# Mutating a minibinder against an SRPBCC family protein

The target is an SRPBCC family protein from Actinomycetes.

Target sequence: MSRRRSDGRITPVLRGAIVAAVGTGILGARLLHARRNWGATADEVRSTLPGDDFVPEPAEQTTLAVSIDAPAERIWAWLVQIGQDRGGMYSYDVLENLVGLDIHSAEEIRDEWQHLAVGDHVVVVPEGFGPMPDGYSFTVALADPGRALVLRQSPPEHPWNGVWSFHVVPRRDGGCRLLSRMRTEVQPQRGLRIATRVLEPVTLVMTRRMLQGIKERAERPAVAPTASREMAP

Starting binder sequence: MSKEEIVQYFRDKLKEKKDAVDADPDSEEAREELLDIQIVAQSFKDLAKLYKPLKELGLVEEVFGDSEELEELAEALASI

Modelled complex:
């Protein structure tokens, strides 16, 4: 029995696996390309945004966008309170918590979370996950209420340079565009570069849902609170 | 959480999201959420497939930290 798992049995199975992996890789690459600029117009992708100069020659750039039928101040109130130890990320909490992020997205605006200053930290990844045993946070590089939040990572805290920025852009119809842009330099460690490439689709998924989560919260009519009543679901 | 809980989460969530699309085929968000779960599940399975090659190349500690926990997680994710 075990002798038969040598050359003859392994070769057909290996060929099947290689064909499946190539097909999956091609589909995954097409999906990833479509998701890197989800919701963004070509003009938005090409535009220069606050914070771009922190990574002037990015190896990778993504720009995701969503239309929100709410004033910029309301969108900002949800955006400014992000963080694992604050209002959460408004994405897939259960999925994030399966991997140990311990994120609990807020369903209300909290006064204690309405301020971020340059130099503050926005925590995203808890300690002990993957190559980041000390956790992962961004440092606020710009907080311009109702307009832009610019988060960055750089040496020495991280071995690479990156910026994650959010932009609230008013529209003529009284609503706004909310943009999320990530710009990163080449990851120098080969193993980390491979893992980051494989996990990029997850990052894009979480970001898409985050933008949708902010949209859903910002677009809800204000309801005078009765204790424990939620504005969402 | 446990390996069994992770596998069951993906199985249940994929069914839930597919059912939501079937119940409201015009919902763009329902379709996006199904795609999201499919992408995440596939990405984790792909990462699990890379664990052994990366370990043989000596890259596991550089990328993943505690290799024992990751090995157990990779085994669980491969069963999705």
């Amino acid at each position: 029995m075990s002798r038969r798992r040598s050359d003859g049995r392994i070769t057909p199975v290996l060929r099947g696996a290689i064909v499946a992996a190539v097909g999956t890789g091609i589909l995954g690459a097409r999906l990833l390309h479509a998701r890197r600029n989800w919701g963004a117009t070509a003009d938005e992708v090409r535009s220069t945004l606050p914070g771009d100069d922190f990574v002037p020659e990015p190896a990778e750039q993504t720009t995701l966008a969503v239309s929100i039928d709410a004033p910029a101040e309301r969108i900002w109130a949800w955006l400014v309170q992000i963080g694992q130890d604050r209002g959460g990320m408004y994405s897939y909490d259960v999925l994030e918590n399966l991997v140990g992020l311990d994120i609990h997205s807020a369903e209300e605006i909290r006064d204690e979370w309405q301020h971020l200053a340059v130099g503050d930290h926005v925590v995203v990844v808890p300690e002990g996950f993957g190559p980041m045993p000390d956790g992962y946070s961004f440092t606020v590089a710009l907080a311009d209420p109702g307009r832009a939040l610019v988060l960055r990572q750089s040496p020495p805290e991280h071995p690479w340079n990156g910026v994650w920025s959010f932009h609230v852009v008013p529209r003529r119809d009284g609503g706004c565009r909310l943009l999320s842009r990530m710009r990163t330099e080449v990851q120098p460690q080969r193993g980390l570069r491979i893992a980051t490439r494989v996990l990029e689709p997850v990052t894009l998924v979480m970001t898409r849902r985050m933008l949708q989560g902010i949209k859903e919260r910002a677009e809800r009519p204000a309801v005078a609170p009765t204790a424990s009543r939620e504005m969402a679901p | 959480m446990s390996k069994e809980e992770i596998v069951q989460y993906f199985r249940d969530k994929l069914k839930e999201k597919k059912d939501a699309v079937d119940a409201d085929p015009d919902s763009e968000e329902a379709r996006e959420e199904l795609l999201d779960i499919q992408i995440v599940a596939q990405s984790f399975k792909d990462l699990a497939k890379l664990y052994k090659p990366l370990k043989e190349l000596g890259l596991v500690e550089e990328v993943f930290g505690d290799s024992e926990e990751l090995e157990e997680l990779a085994e669980a994710l491969a069963s999705i």

Every structure and binding outcome here is a prediction from a computed model of the interface, and none is measured.

Step 1. Problem: On binder helix 2, E29 forms salt bridges with target R208 and R209, E32 with target R35, and E33 with target R209. How should a variant with E29Q, E32R and E33K rank against the starting design? Solution: About level in predicted binding, so the start remains the working design. The binder docks differently, with R32 grazing target Q189 and neither Q29 nor K33 making lasting contact. The new pose may compensate for the lost bridges.

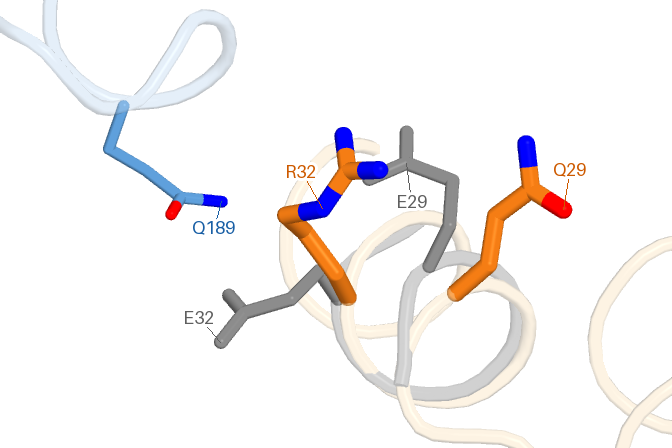
E29Q and E32R near target Q189, with the old binder laid onto the new pose, old side chains gray, new ones orange and target residues blue. The close-ups each come from a single predicted structure, whose polar contacts are dashed; the text goes by what most predictions agree on, which may be fewer bonds.

Step 2. Problem: Binder L35, on helix 2, rests against target R35. Does L35F cost any binding? Solution: Yes, predicted binding falls, and leucine stays. The ring still meets target R35, and binder E32 gains a salt bridge to target R208, but binder E29 loses its bridges to R208 and R209. The extra bulk may disturb this charged patch.

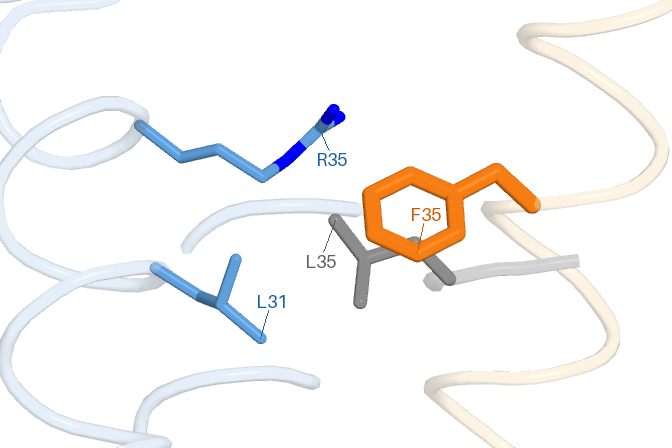
L35F beside target L31 and R35.

Step 3. Problem: On binder helix 2, D46 brushes target V198, while L57, like loop residue S67, has no stable target contact. Will D46N, L57E and S67R let the binder engage more strongly? Solution: Yes, binding is predicted to strengthen, and all three enter the working design. N46 hydrogen-bonds to the backbone of target A21, which binder L50 now also touches. E57 forms a salt bridge with target R190, hydrogen-bonds to T11 and lies against L14, while R67 finds no partner. The new polar contacts plausibly help, though no mutation can be credited alone.

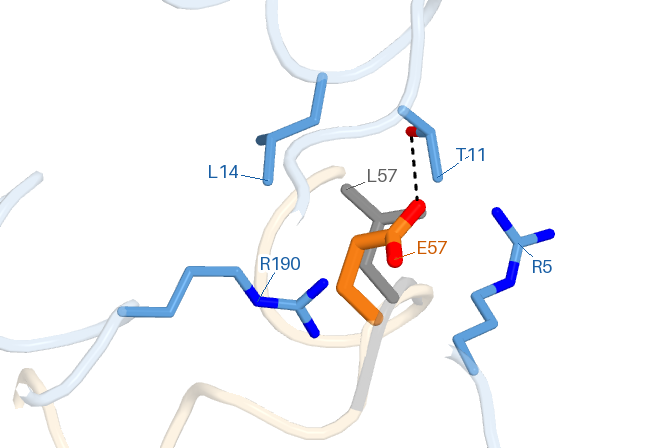
L57E with target R5, T11, L14 and R190, the old binder laid onto the new pose.

Step 4. Problem: Binder F10, on helix 1, nestles against target L95 and L98. Would F10L be worth keeping? Solution: No, modeled binding declines. L10 has no lasting contact, and binder F44 loses target L199, although binder L50 gains target V198. Leucine is probably too short to reach the hydrophobic patch that the ring covers.

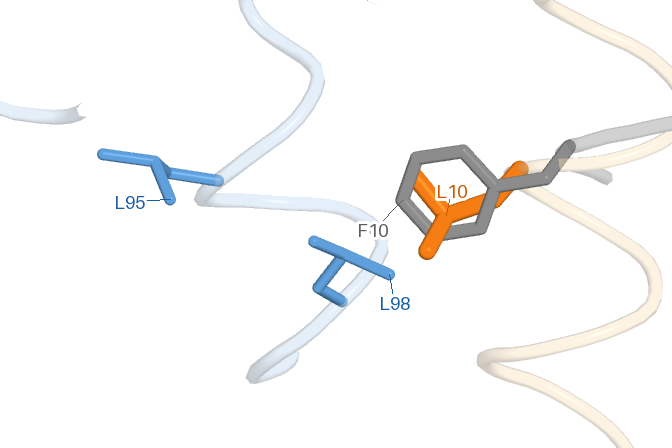
F10L with target L95 and L98.

Step 5. Problem: Binder Q38 lies on helix 2 without a regular partner on the target. Could Q38M cost the binder some grip? Solution: No, the predicted grip stays much as before, and the working design is unchanged. Methionine finds no partner either, which likely explains the indifference.

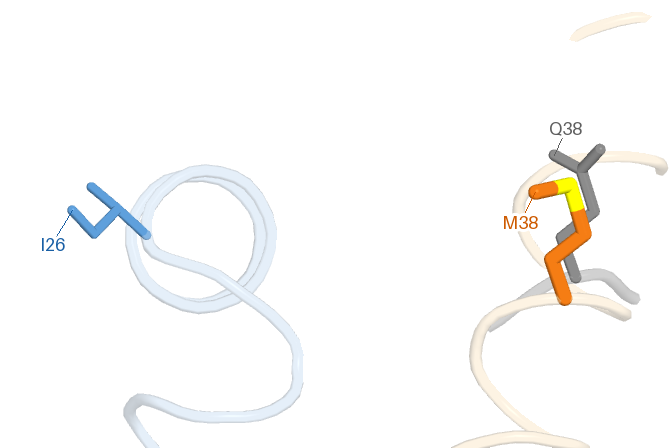
Q38M with target I26.

Step 6. Problem: Along binder helix 2, E33 pairs with target R209, S43 skims target V198, L199, P201 and V202, and L47 presses on target V198 and L199. What is the expected outcome of E33R, S43R and L47M? Solution: Binding is likely to be severely impaired, and the set is dropped. No reliable pose emerges, so any explanation is tentative. R43 may force a large charged group against a hydrophobic surface, and R33 may repel target R209.

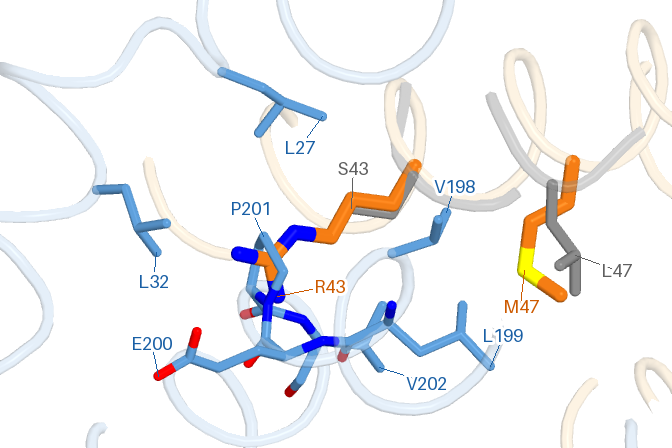
S43R and L47M laid onto the earlier design's pose, near target residues including V198, L199, P201 and V202.

Step 7. Problem: In the working design, binder L35 only grazes target R35. Where should L35K rank? Solution: Far below the working design in predicted binding, so it is discarded. K35 holds no contact, binder E29 loses its bridge to target R208, and helix 1 trades contacts with target L95 for D93 and N97. A positive charge may be unwelcome so near the target's arginines.

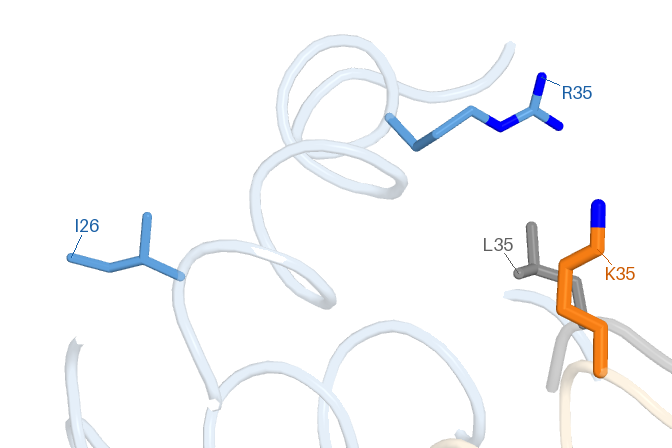
L35K with target I26 and R35.

Step 8. Problem: Binder S27 sits in a loop, with no sustained target contact. Does S27D cost anything in binding? Solution: No, predicted binding holds about level, and serine stays. Aspartate also remains off the interface, presumably too far from the target's arginines for its charge to matter.

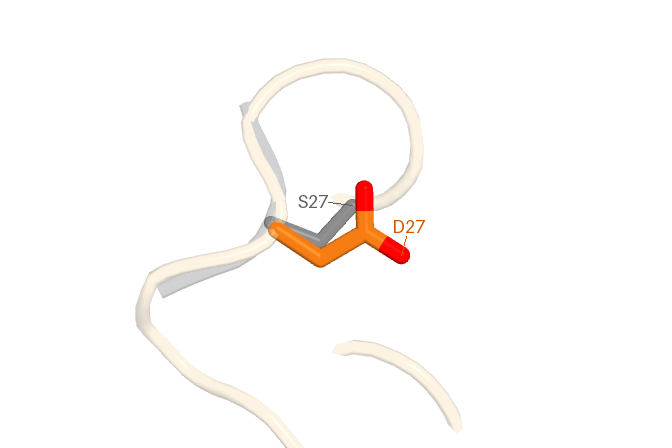
S27D, with no target residue close enough to be drawn.

Step 9. Problem: Y9 on binder helix 1 covers target V94, L95 and L98. On helix 2, Q42 brushes target T24, and N46 hydrogen-bonds to the backbone of target A21. Will Y9W, Q42F and N46A strengthen binding? Solution: No, it is predicted to be much weaker, and none is kept. W9 retains the same partners, F42 has none, and A46 just reaches target V198. Binder E29 also loses its bridge to target R209. Losing the asparagine's hydrogen bond may contribute, but the three effects cannot be separated.

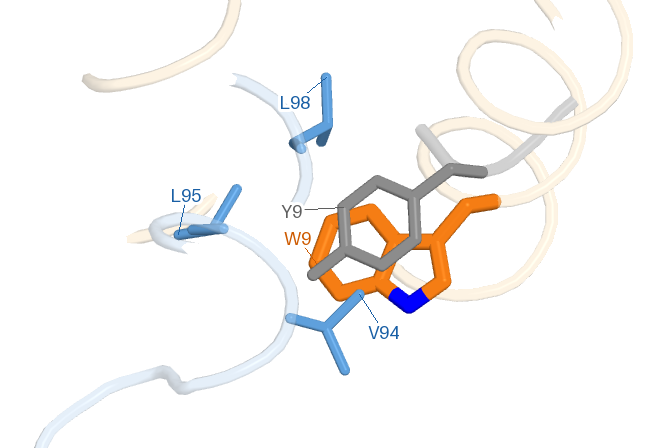
Y9W with target V94, L95 and L98.

Step 10. Problem: Binder I39, on helix 2, sits against target P201 and V205. Would I39W be worth adopting? Solution: No, computed binding declines sharply. Tryptophan keeps both partners, reaches target L31, L32 and R35, and hydrogen-bonds to the backbone of G28. Yet binder E29 loses its bridges to target R208 and R209. The large ring may win its own contacts at the expense of the surrounding fit.

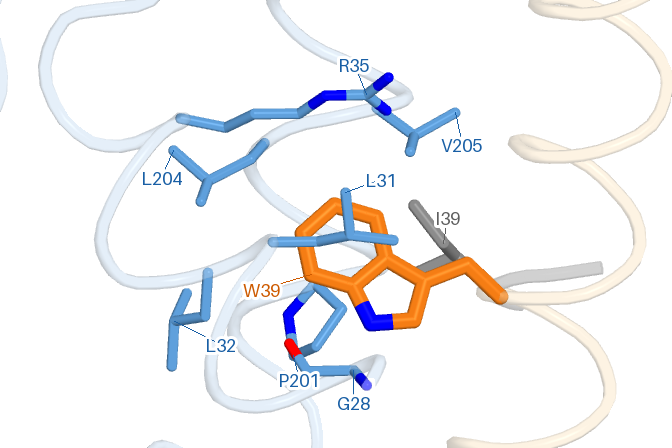
I39W among target G28, L31, L32, R35, P201, L204 and V205.

Step 11. Problem: Binder P53, late in helix 2, touches target A17. Could P53L loosen the grip? Solution: No, the modeled grip is about the same, and proline stays. L53 makes no lasting contact and binder E57 loses its hydrogen bond to target T11, while binder F44 and L50 pick up target V202 and I194, respectively. The gains and losses may cancel.

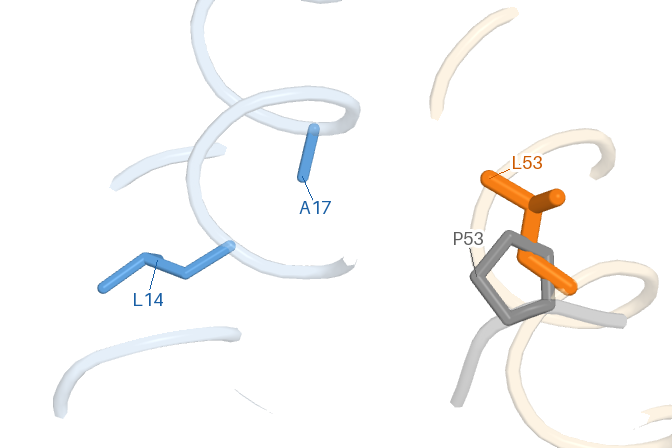
P53L with target L14 and A17.

Step 12. Problem: Binder L70, on helix 4, has no stable contact with the target. What outcome should we expect from L70P? Solution: Predicted binding improves, and the mutation joins the working design. P70 is also off the interface, but binder Y9 gains a hydrogen bond to target D93 and contact with N97, while binder F10 gains target V94. Both rings leave target L95, and binder E32 loses its hydrogen bond to target W38. Proline restricts the backbone and might adjust how the helices sit, though the contacts do not clearly explain the gain.

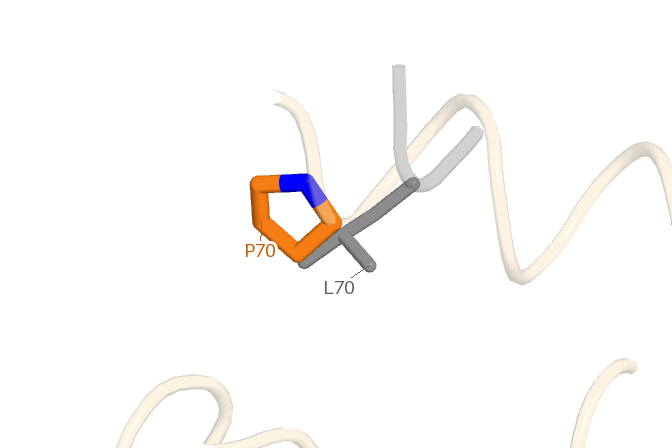
L70P, with no target residue near enough to be shown.

Step 13. Problem: On binder helix 2, L35 skims target R35, F44 lies against target L95, L98 and L199, and N46 meets target A21. How should a variant with L35V, F44I and N46T rank? Solution: Far below the working design in predicted binding, so it is set aside. The binder takes a different pose, with I44 on target V198 and only glancing contacts from V35 and T46. Removing a ring that spans two target helices may be part of the cause, but F44I is not tested alone.

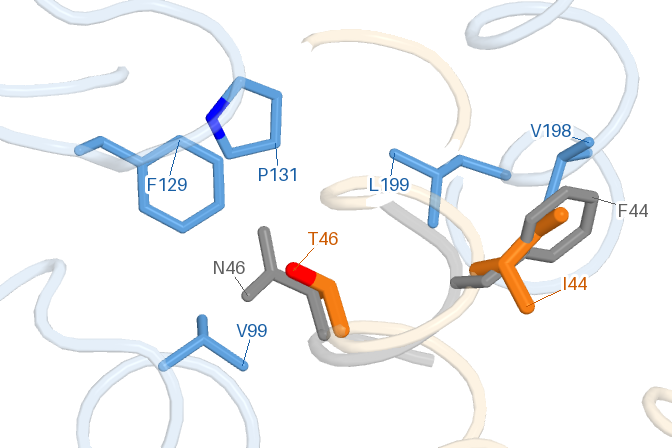
N46T and F44I with target V99, F129, P131, V198 and L199, the old binder laid onto the new pose.

Step 14. Problem: Binder D36, on helix 2, forms salt bridges with target R35 and R208, hydrogen-bonds to Y92 and touches V205. Does D36L cost any binding? Solution: Yes, the predicted loss is large, and aspartate stays. L36 retains only target V205, and binder Y9 loses its hydrogen bond to target D93. Leucine probably leaves the two arginines and the tyrosine without their shared polar partner.

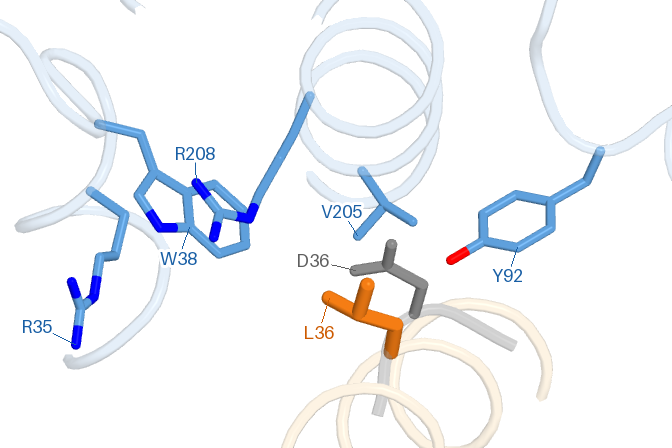
D36L with target R35, W38, Y92, V205 and R208.

Step 15. Problem: Binder P53 rests on target A17, while binder K45 on helix 2 and A78 on helix 4 lack regular partners. Will K45F, P53V and A78L make the binder engage more strongly? Solution: No, far less strongly by prediction, and none is carried forward. The pose shifts, and none of the new side chains settles on the target. Binder Y9, F10 and I37 lose contacts with target D93, V94 and Y92, respectively. Since P53L is tolerated, losing proline alone seems an unlikely explanation, and the cause remains unclear.

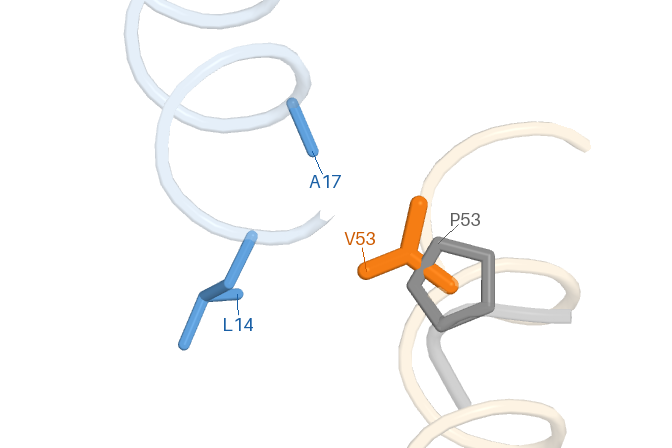
P53V with target L14 and A17.

The best design carries D46N, L57E, S67R and L70P. It is predicted to bind better than the start, with a confidently modeled interface.

Final binder sequence: MSKEEIVQYFRDKLKEKKDAVDADPDSEEAREELLDIQIVAQSFKNLAKLYKPLKEEGLVEEVFGDREEPEELAEALASI

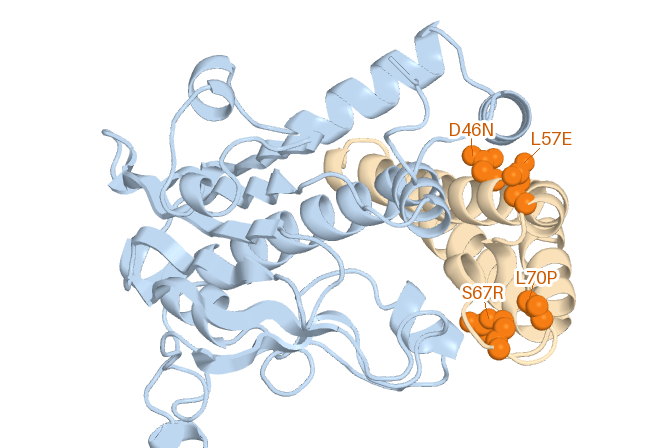
The whole final complex, with the target pale blue, the binder pale orange and side chains that differ from the start as orange spheres.

The predictions favor a binder whose helix 2 presents acidic side chains to target R35, R208 and R209. Binder D36 has the clearest support. Binder E29, E32 and E33 add salt bridges, and several weaker variants lose bridges from E29, although replacing all three is tolerated in another pose.

Next to that patch, the models favor hydrophobic side chains that fit: binder I39, V40, F44 and L47 along the target helix from V198 to V205, and aromatic Y9 and F10 against the target surface around V94 and L98. Farther along helix 2, they favor the combination that places binder N46 by target A21 and binder E57 by target T11 and R190. Binder P70 appears to help indirectly.

On the binder, the predictions argue against phenylalanine or lysine at 35, tryptophan at 39, and leucine in place of the ring at 10 or the acid at 36. Arginine at 43 and a smaller side chain at 44 are also suspect, though each is seen only alongside other mutations.